# Binder mutants against a Copia-like N-terminal domain: questions and results

The target is the retrotransposon Copia-like N-terminal domain-containing protein from Paxillus.

Target sequence: MSTRKSCDAHYKIPKLDASGKNWSSWKARLEVTLTGRKLLSYLHGMKPMPIDPTVGKLPAWVPTTPAEIAEVADYKKNLKGWTEKNALVQEQITTAIPDSLFICLA

Starting binder sequence: GKSKLEKLGIPIVRIAKEAKSEEDQKLLIEIFSNAIKSKLGGLKFRIDLKKDKKTGKERFKFRISYDKKKKETFEFDVN

Predicted structure:
């Protein structure tokens, strides 16, 4: 059962009006909410995507030394965390924009 | 595709008229970049707010890359 998977009831903000008339209050609530969730820096793009250690390597390259293996493992872990945080920001925003705009994105 | 993005542009421009400060316009772009990215999946895209040097008018520029070989650009007046 996937009814409230995000559990966004604690983080719900009023939807942005399609006219934009509530822009000032809406953006303030979004920023406060993302700040409380420790996600605001991801909205602002201040958290760069982790650097892929295979960039600049030959296509058949694989890690062979313990250091190389650890570097690839760390990258995968950091990428997963970064991806999850960005997905949370996306979820917060898409649940707070007008339904008419959200449907157009579908 | 183009008509869907134009349908998105109208409400974004309407909302952008209320985001009058440069900071608010930057925030608007960040917010809608996140919303668009969530629905377009693996498409790479960016949104720029540009000021026309000749007229002083500001425009949103949507740039979307389909894979590495196709690109589409859409511009909307903010005025």
């Amino acid at each position: 059962m996937s009814t409230r998977k995000s559990c966004d009831a604690h983080y719900k903000i009023p939807k942005l009006d399609a006219s934009g008339k509530n822009w000032s209050s809406w953006k303030a609530r979004l920023e406060v909410t993302l700040t409380g969730r420790k996600l605001l820096s991801y909205l602002h793009g201040m958290k760069p995507m982790p650097i892929d250690p295979t960039v600049g390597k030959l296509p058949a390259w694989v890690p062979t030394t313990p250091a190389e293996i650890a570097e690839v493992a760390d990258y995968k872990k950091n990428l997963k965390g970064w991806t999850e945080k960005n997905a949370l920001v996306q979820e917060q925003i898409t649940t707070a924009i007008p339904d008419s705009l959200f449907i157009c994105l579908a | 595709g183009k008509s869907k993005l134009e349908k998105l542009g109208i409400p974004i421009v309407r909302i952008a008229k209320e985001a009058k400060s440069e900071e608010d316009q930057k925030l608007l772009i960040e917010i809608f970049s996140n919303a668009i990215k969530s629905k377009l999946g693996g498409l790479k895209f960016r949104i720029d707010l540009k000021k026309d040097k000749k007229t002083g008018k500001e425009r949103f520029k949507f740039r979307i890359s389909y894979d590495k070989k196709k690109k589409e650009t859409f511009e909307f007046d903010v005025n």

Every structure here is modelled, and every change in binding is a computer model's judgement of those predicted interfaces, not a laboratory measurement.

## 1. Arg14→Lys, Ala35→Asp and Ser38→Asn

The first reference is the starting design itself. In binder helix 1, Arg14 rests against target Ser19. In helix 2, Ala35 makes only slight contact with target Ile93, Thr94, Ile97 and Leu105, while Ser38 touches target Gln90. What happens when all three binder residues change together?

Result: The triple mutant is predicted to bind much more weakly, so the reference stays as it is. The model no longer settles on a reliable placement for the binder, leaving no new contacts to read. One likely contributor is Asp35, which brings a negative charge to a largely greasy patch, but the three mutations are not separated.

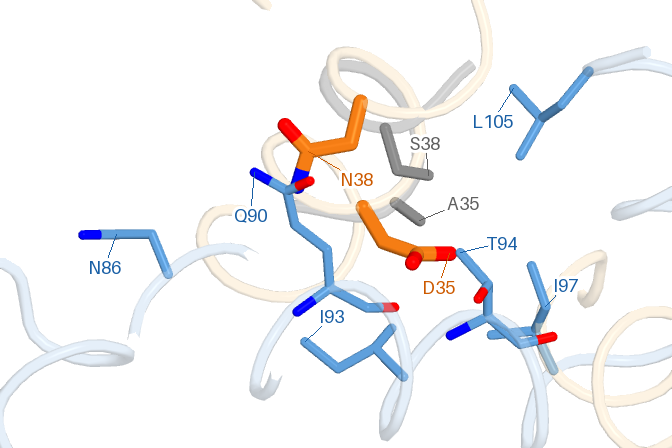
Ala35→Asp and Ser38→Asn laid onto the earlier pose, with the old side chains gray, the new ones orange, and target residues including Gln90, Ile93 and Leu105 blue. Here and below, any dashes link polar atoms that lie close in one sampled model; the text goes by what most predictions agree on, which may be fewer bonds.

## 2. Ile31→Leu

Ile31, in binder helix 2, sits among target Trp23, Trp26, Leu30 and Ile93. Leucine is just as greasy and has the same number of atoms. Does the swap matter?

Result: Computed binding goes down, and isoleucine is kept. The mutant has no dependable modelled pose. Since size and polarity hardly change, the likely issue is side-chain shape: isoleucine branches next to the backbone, leucine one carbon farther out.

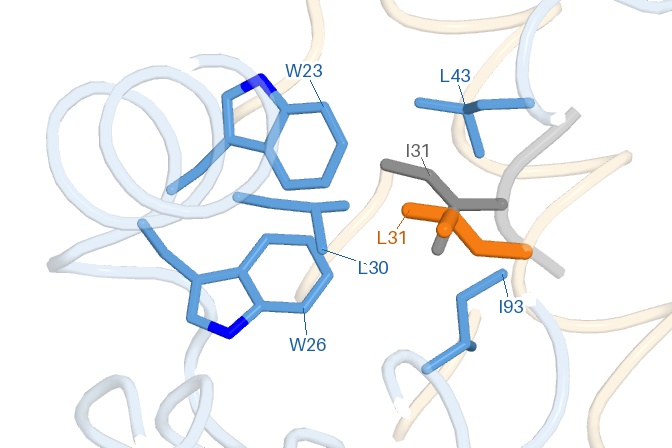
Ile31→Leu beside target Trp23, Trp26, Leu30, Leu43 and Ile93.

## 3. Glu18→Arg, Leu28→Tyr and Ala35→Gly

Glu18, in binder helix 1, touches target Gly20 and Trp23. Leu28, in helix 2, also lies against Trp23, and Ala35 has its light contacts with Ile93, Thr94, Ile97 and Leu105. How does the binder fare with all three replaced?

Result: The modelled interaction gets much weaker, and none of the mutations is carried forward. Again no trustworthy pose emerges. Two of the mutations alter the binder's surface against Trp23, which may be part of the trouble, but the trial cannot assign blame to any one of them.

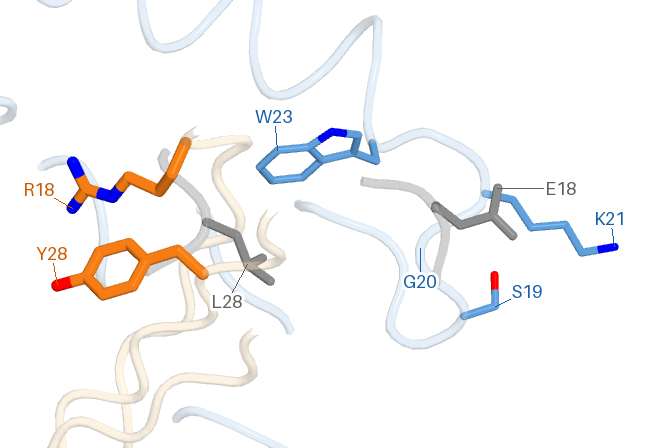
Glu18→Arg and Leu28→Tyr laid onto the earlier pose, near target Ser19, Gly20, Lys21 and Trp23.

## 4. Arg14→Pro

Arg14 in binder helix 1 is changed again, this time alone. It touches target Ser19, with no charged partner among its contacts. Can a compact, uncharged proline take its place?

Result: Yes; the mutant is predicted to bind more tightly and becomes the new reference, with Pro14 carried forward. Pro14 keeps the contact with Ser19, and binder Ile12 gains one with target Leu101. Arginine's charge probably had little to offer here, so losing it costs little; the contacts do not fully explain the gain.

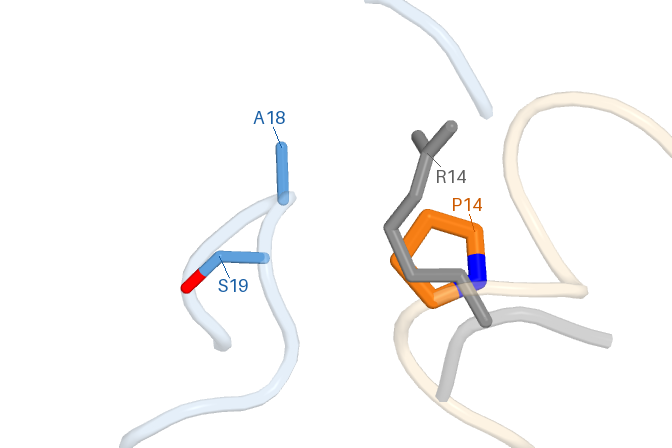
Arg14→Pro beside target Ala18 and Ser19.

## 5. Leu8→Phe

Leu8, in binder helix 1, lies against target Leu101 and Leu105. Phenylalanine is larger and aromatic, but still greasy. Does the extra bulk pay?

Result: Computed binding is essentially unchanged, and the reference keeps Leu8. Phe8 holds both leucine contacts and adds target Cys104. The larger ring plausibly reaches farther across this greasy surface, yet in this version of the binder the added contact brings no predicted benefit.

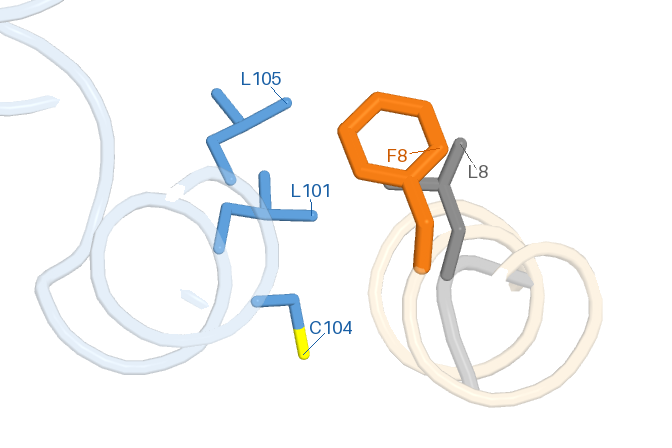
Leu8→Phe beside target Leu101, Cys104 and Leu105.

## 6. Glu18→Gly

Glu18 touches target Gly20 and Trp23 from binder helix 1. Glycine removes the side chain altogether. How much was it contributing?

Result: The mutation is predicted to be harmful, and Glu18 stays. Gly18 keeps only faint contact with Gly20 and Trp23. Elsewhere, binder Ile15 gains target Pro98, while Ile31 loses Trp23. The likely reason is simple: without a side chain, position 18 has little left to cover Trp23.

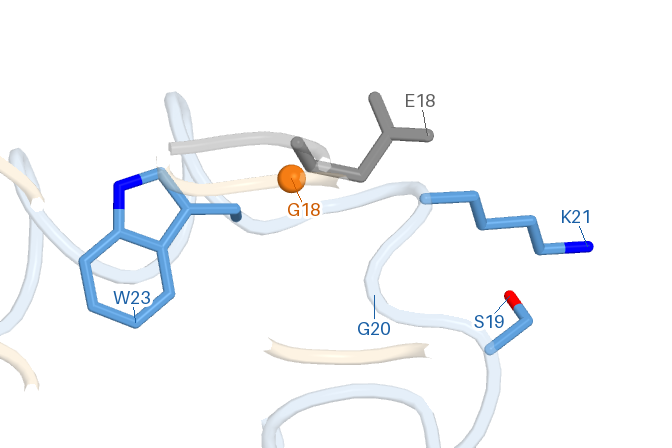
Glu18→Gly beside target Ser19, Gly20, Lys21 and Trp23.

## 7. Leu28→Lys

Leu28, in binder helix 2, rests against target Trp23. Lysine is longer and carries a positive charge. Can it fill the same role?

Result: The modelled interaction gets much weaker, and leucine is retained. The model finds no convincing pose for the mutant. A charged side chain is probably a poor substitute for a greasy one against the broad face of a tryptophan.

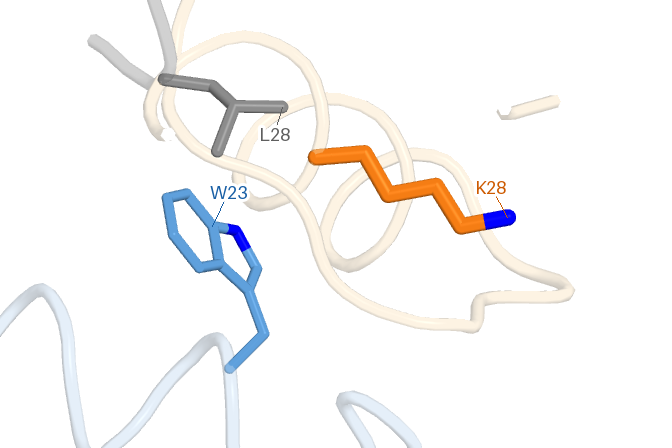
Leu28→Lys laid onto the earlier pose, beside target Trp23.

## 8. Glu30→Asp

Glu30, in binder helix 2, touches target His44 and hydrogen-bonds to it. Aspartate keeps the negative charge on a shorter side chain. Is the shorter version good enough?

Result: The mutation is predicted to be harmless, neither raising nor lowering binding noticeably, and the reference keeps Glu30. Asp30 preserves the hydrogen bond to His44 and now also touches target Leu43. Retaining the acidic group probably accounts for the tolerance.

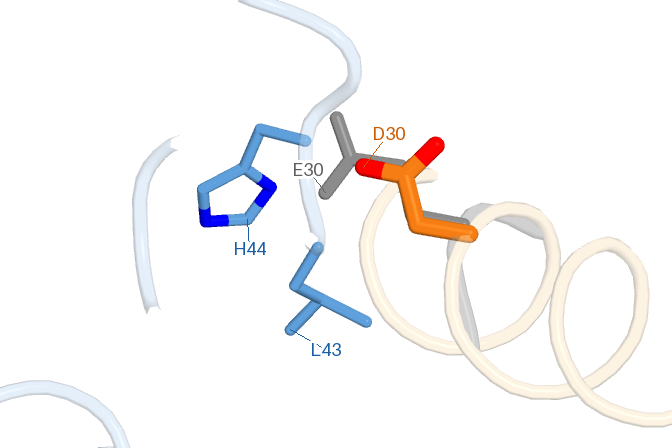
Glu30→Asp beside target Leu43 and His44.

## 9. Ala19→Met, Asn34→Phe and Leu40→Phe

Ala19, in a binder loop, touches target Trp23. Asn34, in helix 2, touches target Val89 and Ile93. Leu40, in another loop, has no steady contact with the target. What do three larger side chains do together?

Result: Predicted binding stays about level, so none of the three is adopted. Met19 still meets Trp23, and Phe40 still finds no steady partner. Phe34 spreads over target Tyr42, Leu43, Asn86, Val89, Gln90 and Ile93. Meanwhile, Ile12 loses Leu101, Glu18 loses Trp23 and Asp24 loses its packing against Lys27. Those losses may offset the new contacts, which would explain why more contact does not mean stronger predicted binding.

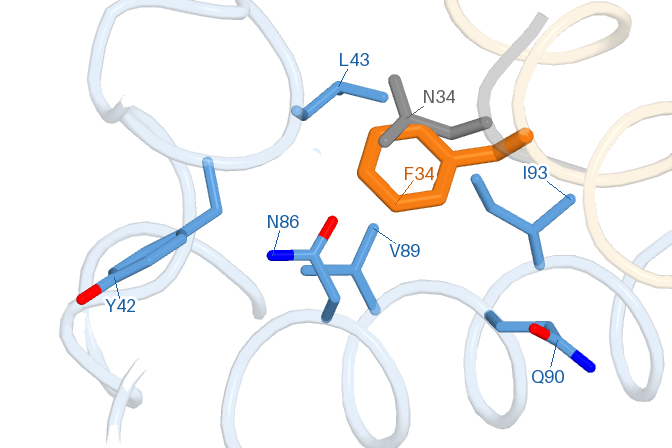
Asn34→Phe beside target Tyr42, Leu43, Asn86, Val89, Gln90 and Ile93.

## 10. Asp24→Trp

Asp24, in binder helix 2, hydrogen-bonds to target Trp23 and forms a salt bridge with target Lys27, touching both residues. Could a large aromatic side chain do better?

Result: The mutant is predicted to bind far more weakly, and Asp24 remains in the reference. No reliable pose is found. Tryptophan is uncharged, so it cannot replace the salt bridge to Lys27, a likely part of the loss.

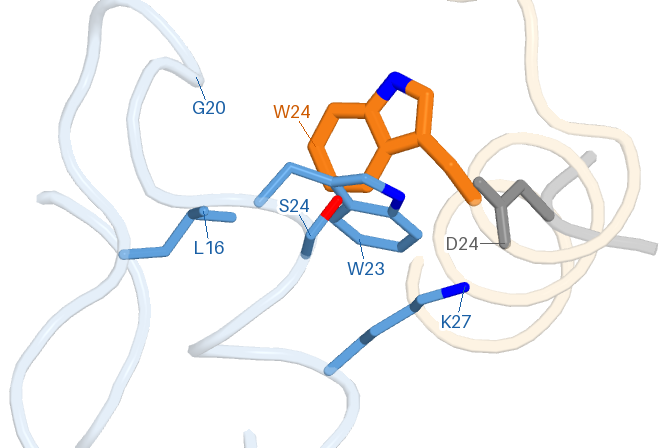
Asp24→Trp laid onto the earlier pose, near target Leu16, Gly20, Trp23, Ser24 and Lys27.

## 11. Ile15→Asp

Ile15, in binder helix 1, sits against target Leu16 and Trp23. Aspartate is smaller and negatively charged. Will this spot accept it?

Result: Computed binding goes down sharply, and Ile15 is kept. The model cannot place the mutant with confidence. The probable cause is a charge set against two greasy target residues, with the isoleucine's own greasy surface gone.

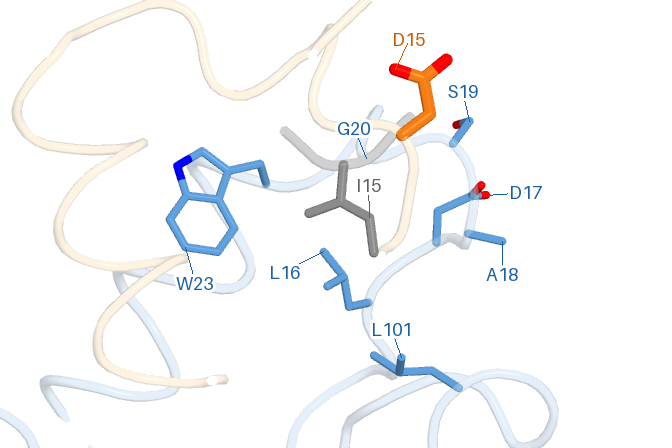
Ile15→Asp near target Leu16, Asp17, Ala18, Ser19, Gly20, Trp23 and Leu101.

## 12. Pro11→Leu, Phe32→Met and Leu40→Phe

Pro11, in binder helix 1, and Phe32, in helix 2, both touch target Leu101. Leu40, in a loop, has no steady target contact. What follows when all three change?

Result: The triple mutant is predicted to bind more tightly and becomes the new reference, carrying Leu11, Met32 and Phe40 forward. Leu11 now meets target Ser100, Leu101 and Cys104, Met32 keeps Leu101, and Phe40 lightly reaches Leu105. In exchange, Ile12 loses Leu101 and Ile36 loses Leu105. Leucine's longer greasy side chain plausibly helps at position 11, but the gain belongs to the trio and cannot be divided.

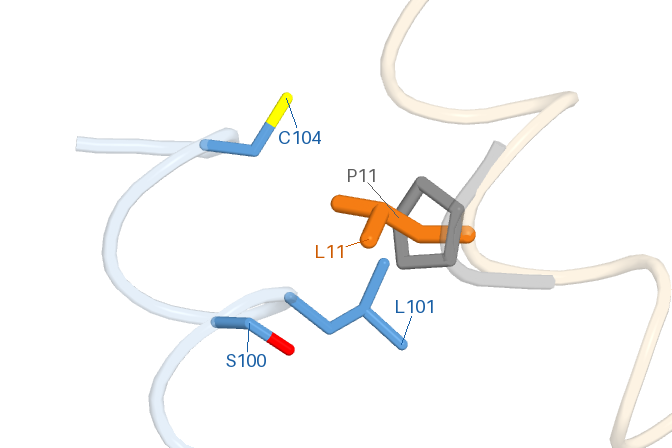
Pro11→Leu beside target Ser100, Leu101 and Cys104.

## 13. Leu8→Phe, in the new reference

The mutation from trial 5 returns in a changed setting, with Leu11, Met32 and Phe40 present. Leu8 now touches target Cys104 and Leu105. Does the earlier answer still hold?

Result: It does not; this time the mutant is predicted to bind more tightly, and Phe8 joins the reference. It touches Leu101, Cys104 and Leu105. Binder Lys4 also gains Cys104 and Ile15 gains Gly20, while Leu11 gives up Cys104. The large aromatic ring suits this greasy patch, but its predicted value seems to depend on the neighbouring binder residues.

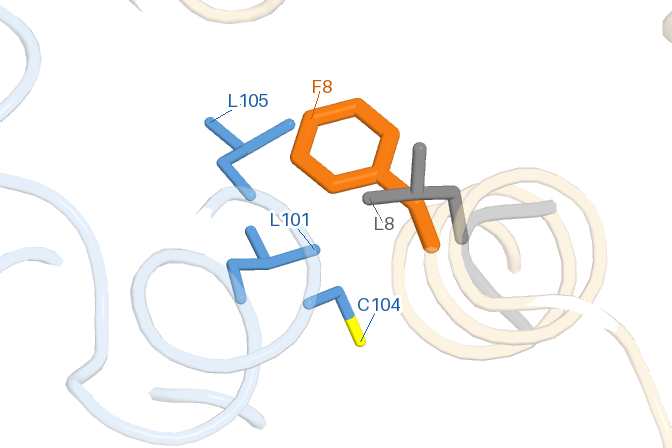
Leu8→Phe beside target Leu101, Cys104 and Leu105.

## 14. Phe8→Ile, Leu27→Ile and Glu30→Thr

Phe8 touches target Leu101, Cys104 and Leu105. In binder helix 2, Leu27 touches target Trp23, Lys27 and Glu31, while Glu30 touches Leu43 and His44 and hydrogen-bonds to His44. What if all three become smaller or differently branched?

Result: The modelled interaction gets much weaker, and the reference is unchanged. Ile8 loses Leu101, Ile27 exchanges Glu31 for Leu43, and Thr30 has only a faint touch on Ile93. Leu11 regains Cys104, but Ile31 loses Trp23, Asn34 loses Val89 and Ile93, and binder Glu23 ends up near the like-charged target Glu31. Losing the acidic group at position 30, and with it the bond to His44, probably hurts, though the mutations are not tested apart.

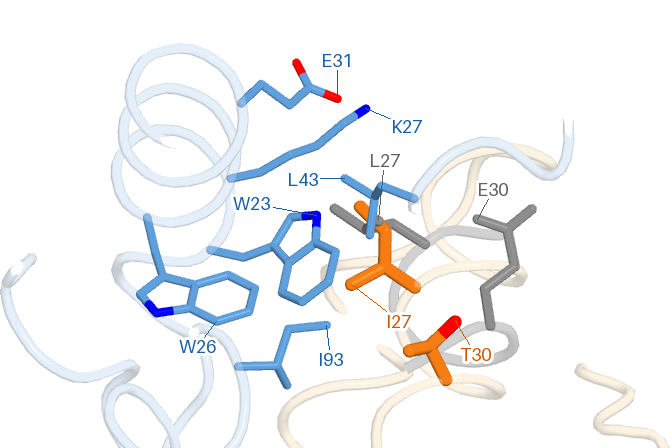
Leu27→Ile and Glu30→Thr, with the old binder laid onto the new pose, near target Trp23, Trp26, Lys27, Glu31, Leu43 and Ile93.

## 15. Ile15→Leu, Asn34→Asp and Phe40→Leu

Ile15 touches target Leu16, Gly20 and Trp23. Asn34 touches Val89 and Ile93, and Phe40 now rests against Leu105. How does this combination compare?

Result: It is predicted to bind more weakly, and all three original residues stay. Leu15 keeps only Leu16, Asp34 keeps only Ile93, and Leu40 has just a light touch on Leu105. Leu11 gains Cys104, while Lys4 and Phe8 lose it. A charge at position 34, beside greasy target residues, may contribute, but the combination hides each mutation's share.

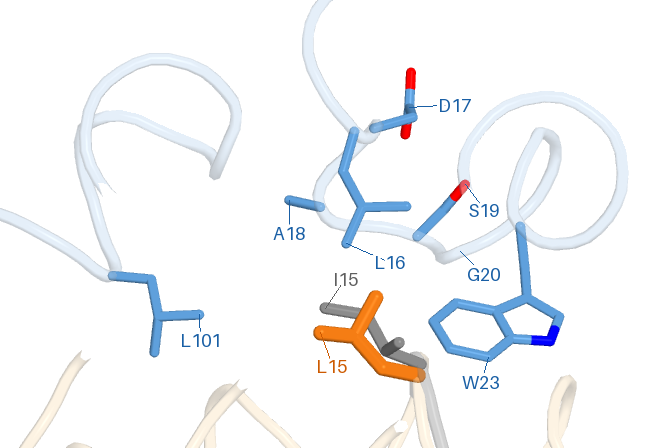
Ile15→Leu near target Leu16, Asp17, Ala18, Ser19, Gly20, Trp23 and Leu101.

## 16. Pro14→Gly, Leu28→Glu and Ile31→Arg

Pro14 touches target Ser19, Leu28 touches Trp23, and Ile31 sits among Trp23, Trp26, Leu30 and Ile93. Can the binder absorb these three changes?

Result: The mutant is predicted to bind far more weakly, and the reference stands. Its placement is too uncertain to read contacts from. Putting two charged side chains where greasy ones met tryptophan is the likeliest problem, although the separate effects remain unknown.

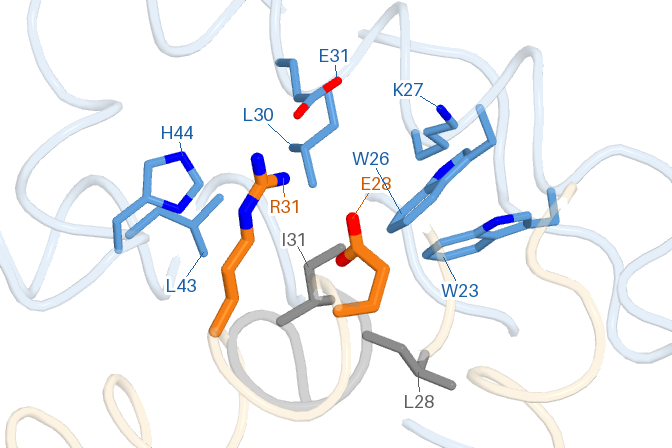
Leu28→Glu and Ile31→Arg laid onto the earlier pose, near target Trp23, Trp26, Lys27, Leu30, Glu31, Leu43 and His44.

## 17. Ile31→Val

Ile31 still touches target Trp23, Trp26, Leu30 and Ile93. Valine is one carbon smaller but branches at the same point. Is that close enough?

Result: The mutation is predicted to be harmless, with binding about the same, and the reference keeps Ile31. Val31 retains Trp26 and Ile93 but loses Trp23 and Leu30. Elsewhere, Leu11 gains Cys104 and Glu23 forms a salt bridge with Lys27, while Lys4 loses Cys104, Glu18 loses Trp23 and Asn34 loses Val89. The shared branching fits the tolerance seen here and the poorer showing of leucine.

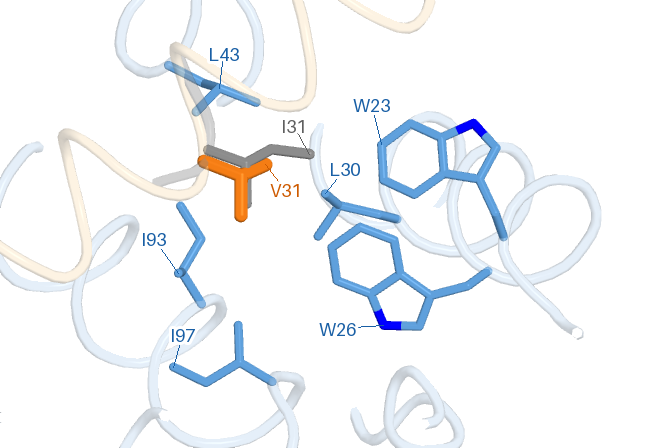
Ile31→Val near target Trp23, Trp26, Leu30, Leu43, Ile93 and Ile97.

## The best design and what the target wants

The best design overall is the reference that emerged from trial 13. It carries Phe8, Leu11, Pro14, Met32 and Phe40, and is predicted to bind far more tightly than the starting design.

Final binder sequence: GKSKLEKFGILIVPIAKEAKSEEDQKLLIEIMSNAIKSKFGGLKFRIDLKKDKKTGKERFKFRISYDKKKKETFEFDVN

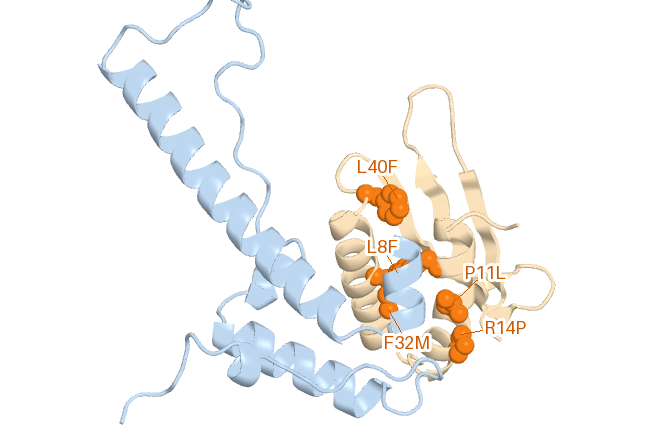
The whole final complex, with the target pale blue, the binder pale orange, and the side chains that differ from the start shown as orange spheres.

The predictions favor a greasy binder surface around target Trp23. Position 28 wants leucine: lysine alone fails badly. Position 15 wants isoleucine, with aspartate strongly disfavored; leucine there was tested only in a losing combination. Position 31 favors isoleucine or valine over leucine, so shape matters as well as greasiness.

Polar contacts matter at the edges. Asp24 is worth keeping for its links to Trp23 and Lys27, and Glu18 outperforms glycine. At position 30, an acidic residue that bonds to His44 looks useful, and either glutamate or aspartate serves.

Toward target Leu101, Cys104 and Leu105, large greasy side chains are favored. Phe8 helps in the later setting but not the earlier one. Leu11, Met32 and Phe40 improved the prediction only as a group, so their individual worth is open. Proline is favored over arginine at position 14, for reasons the contacts leave partly unclear.

What to avoid, above all, is placing charge against the tryptophan-facing greasy positions, or counting new contacts as proof of gain: Phe34 came with many, in a combination that was predicted to bind no better.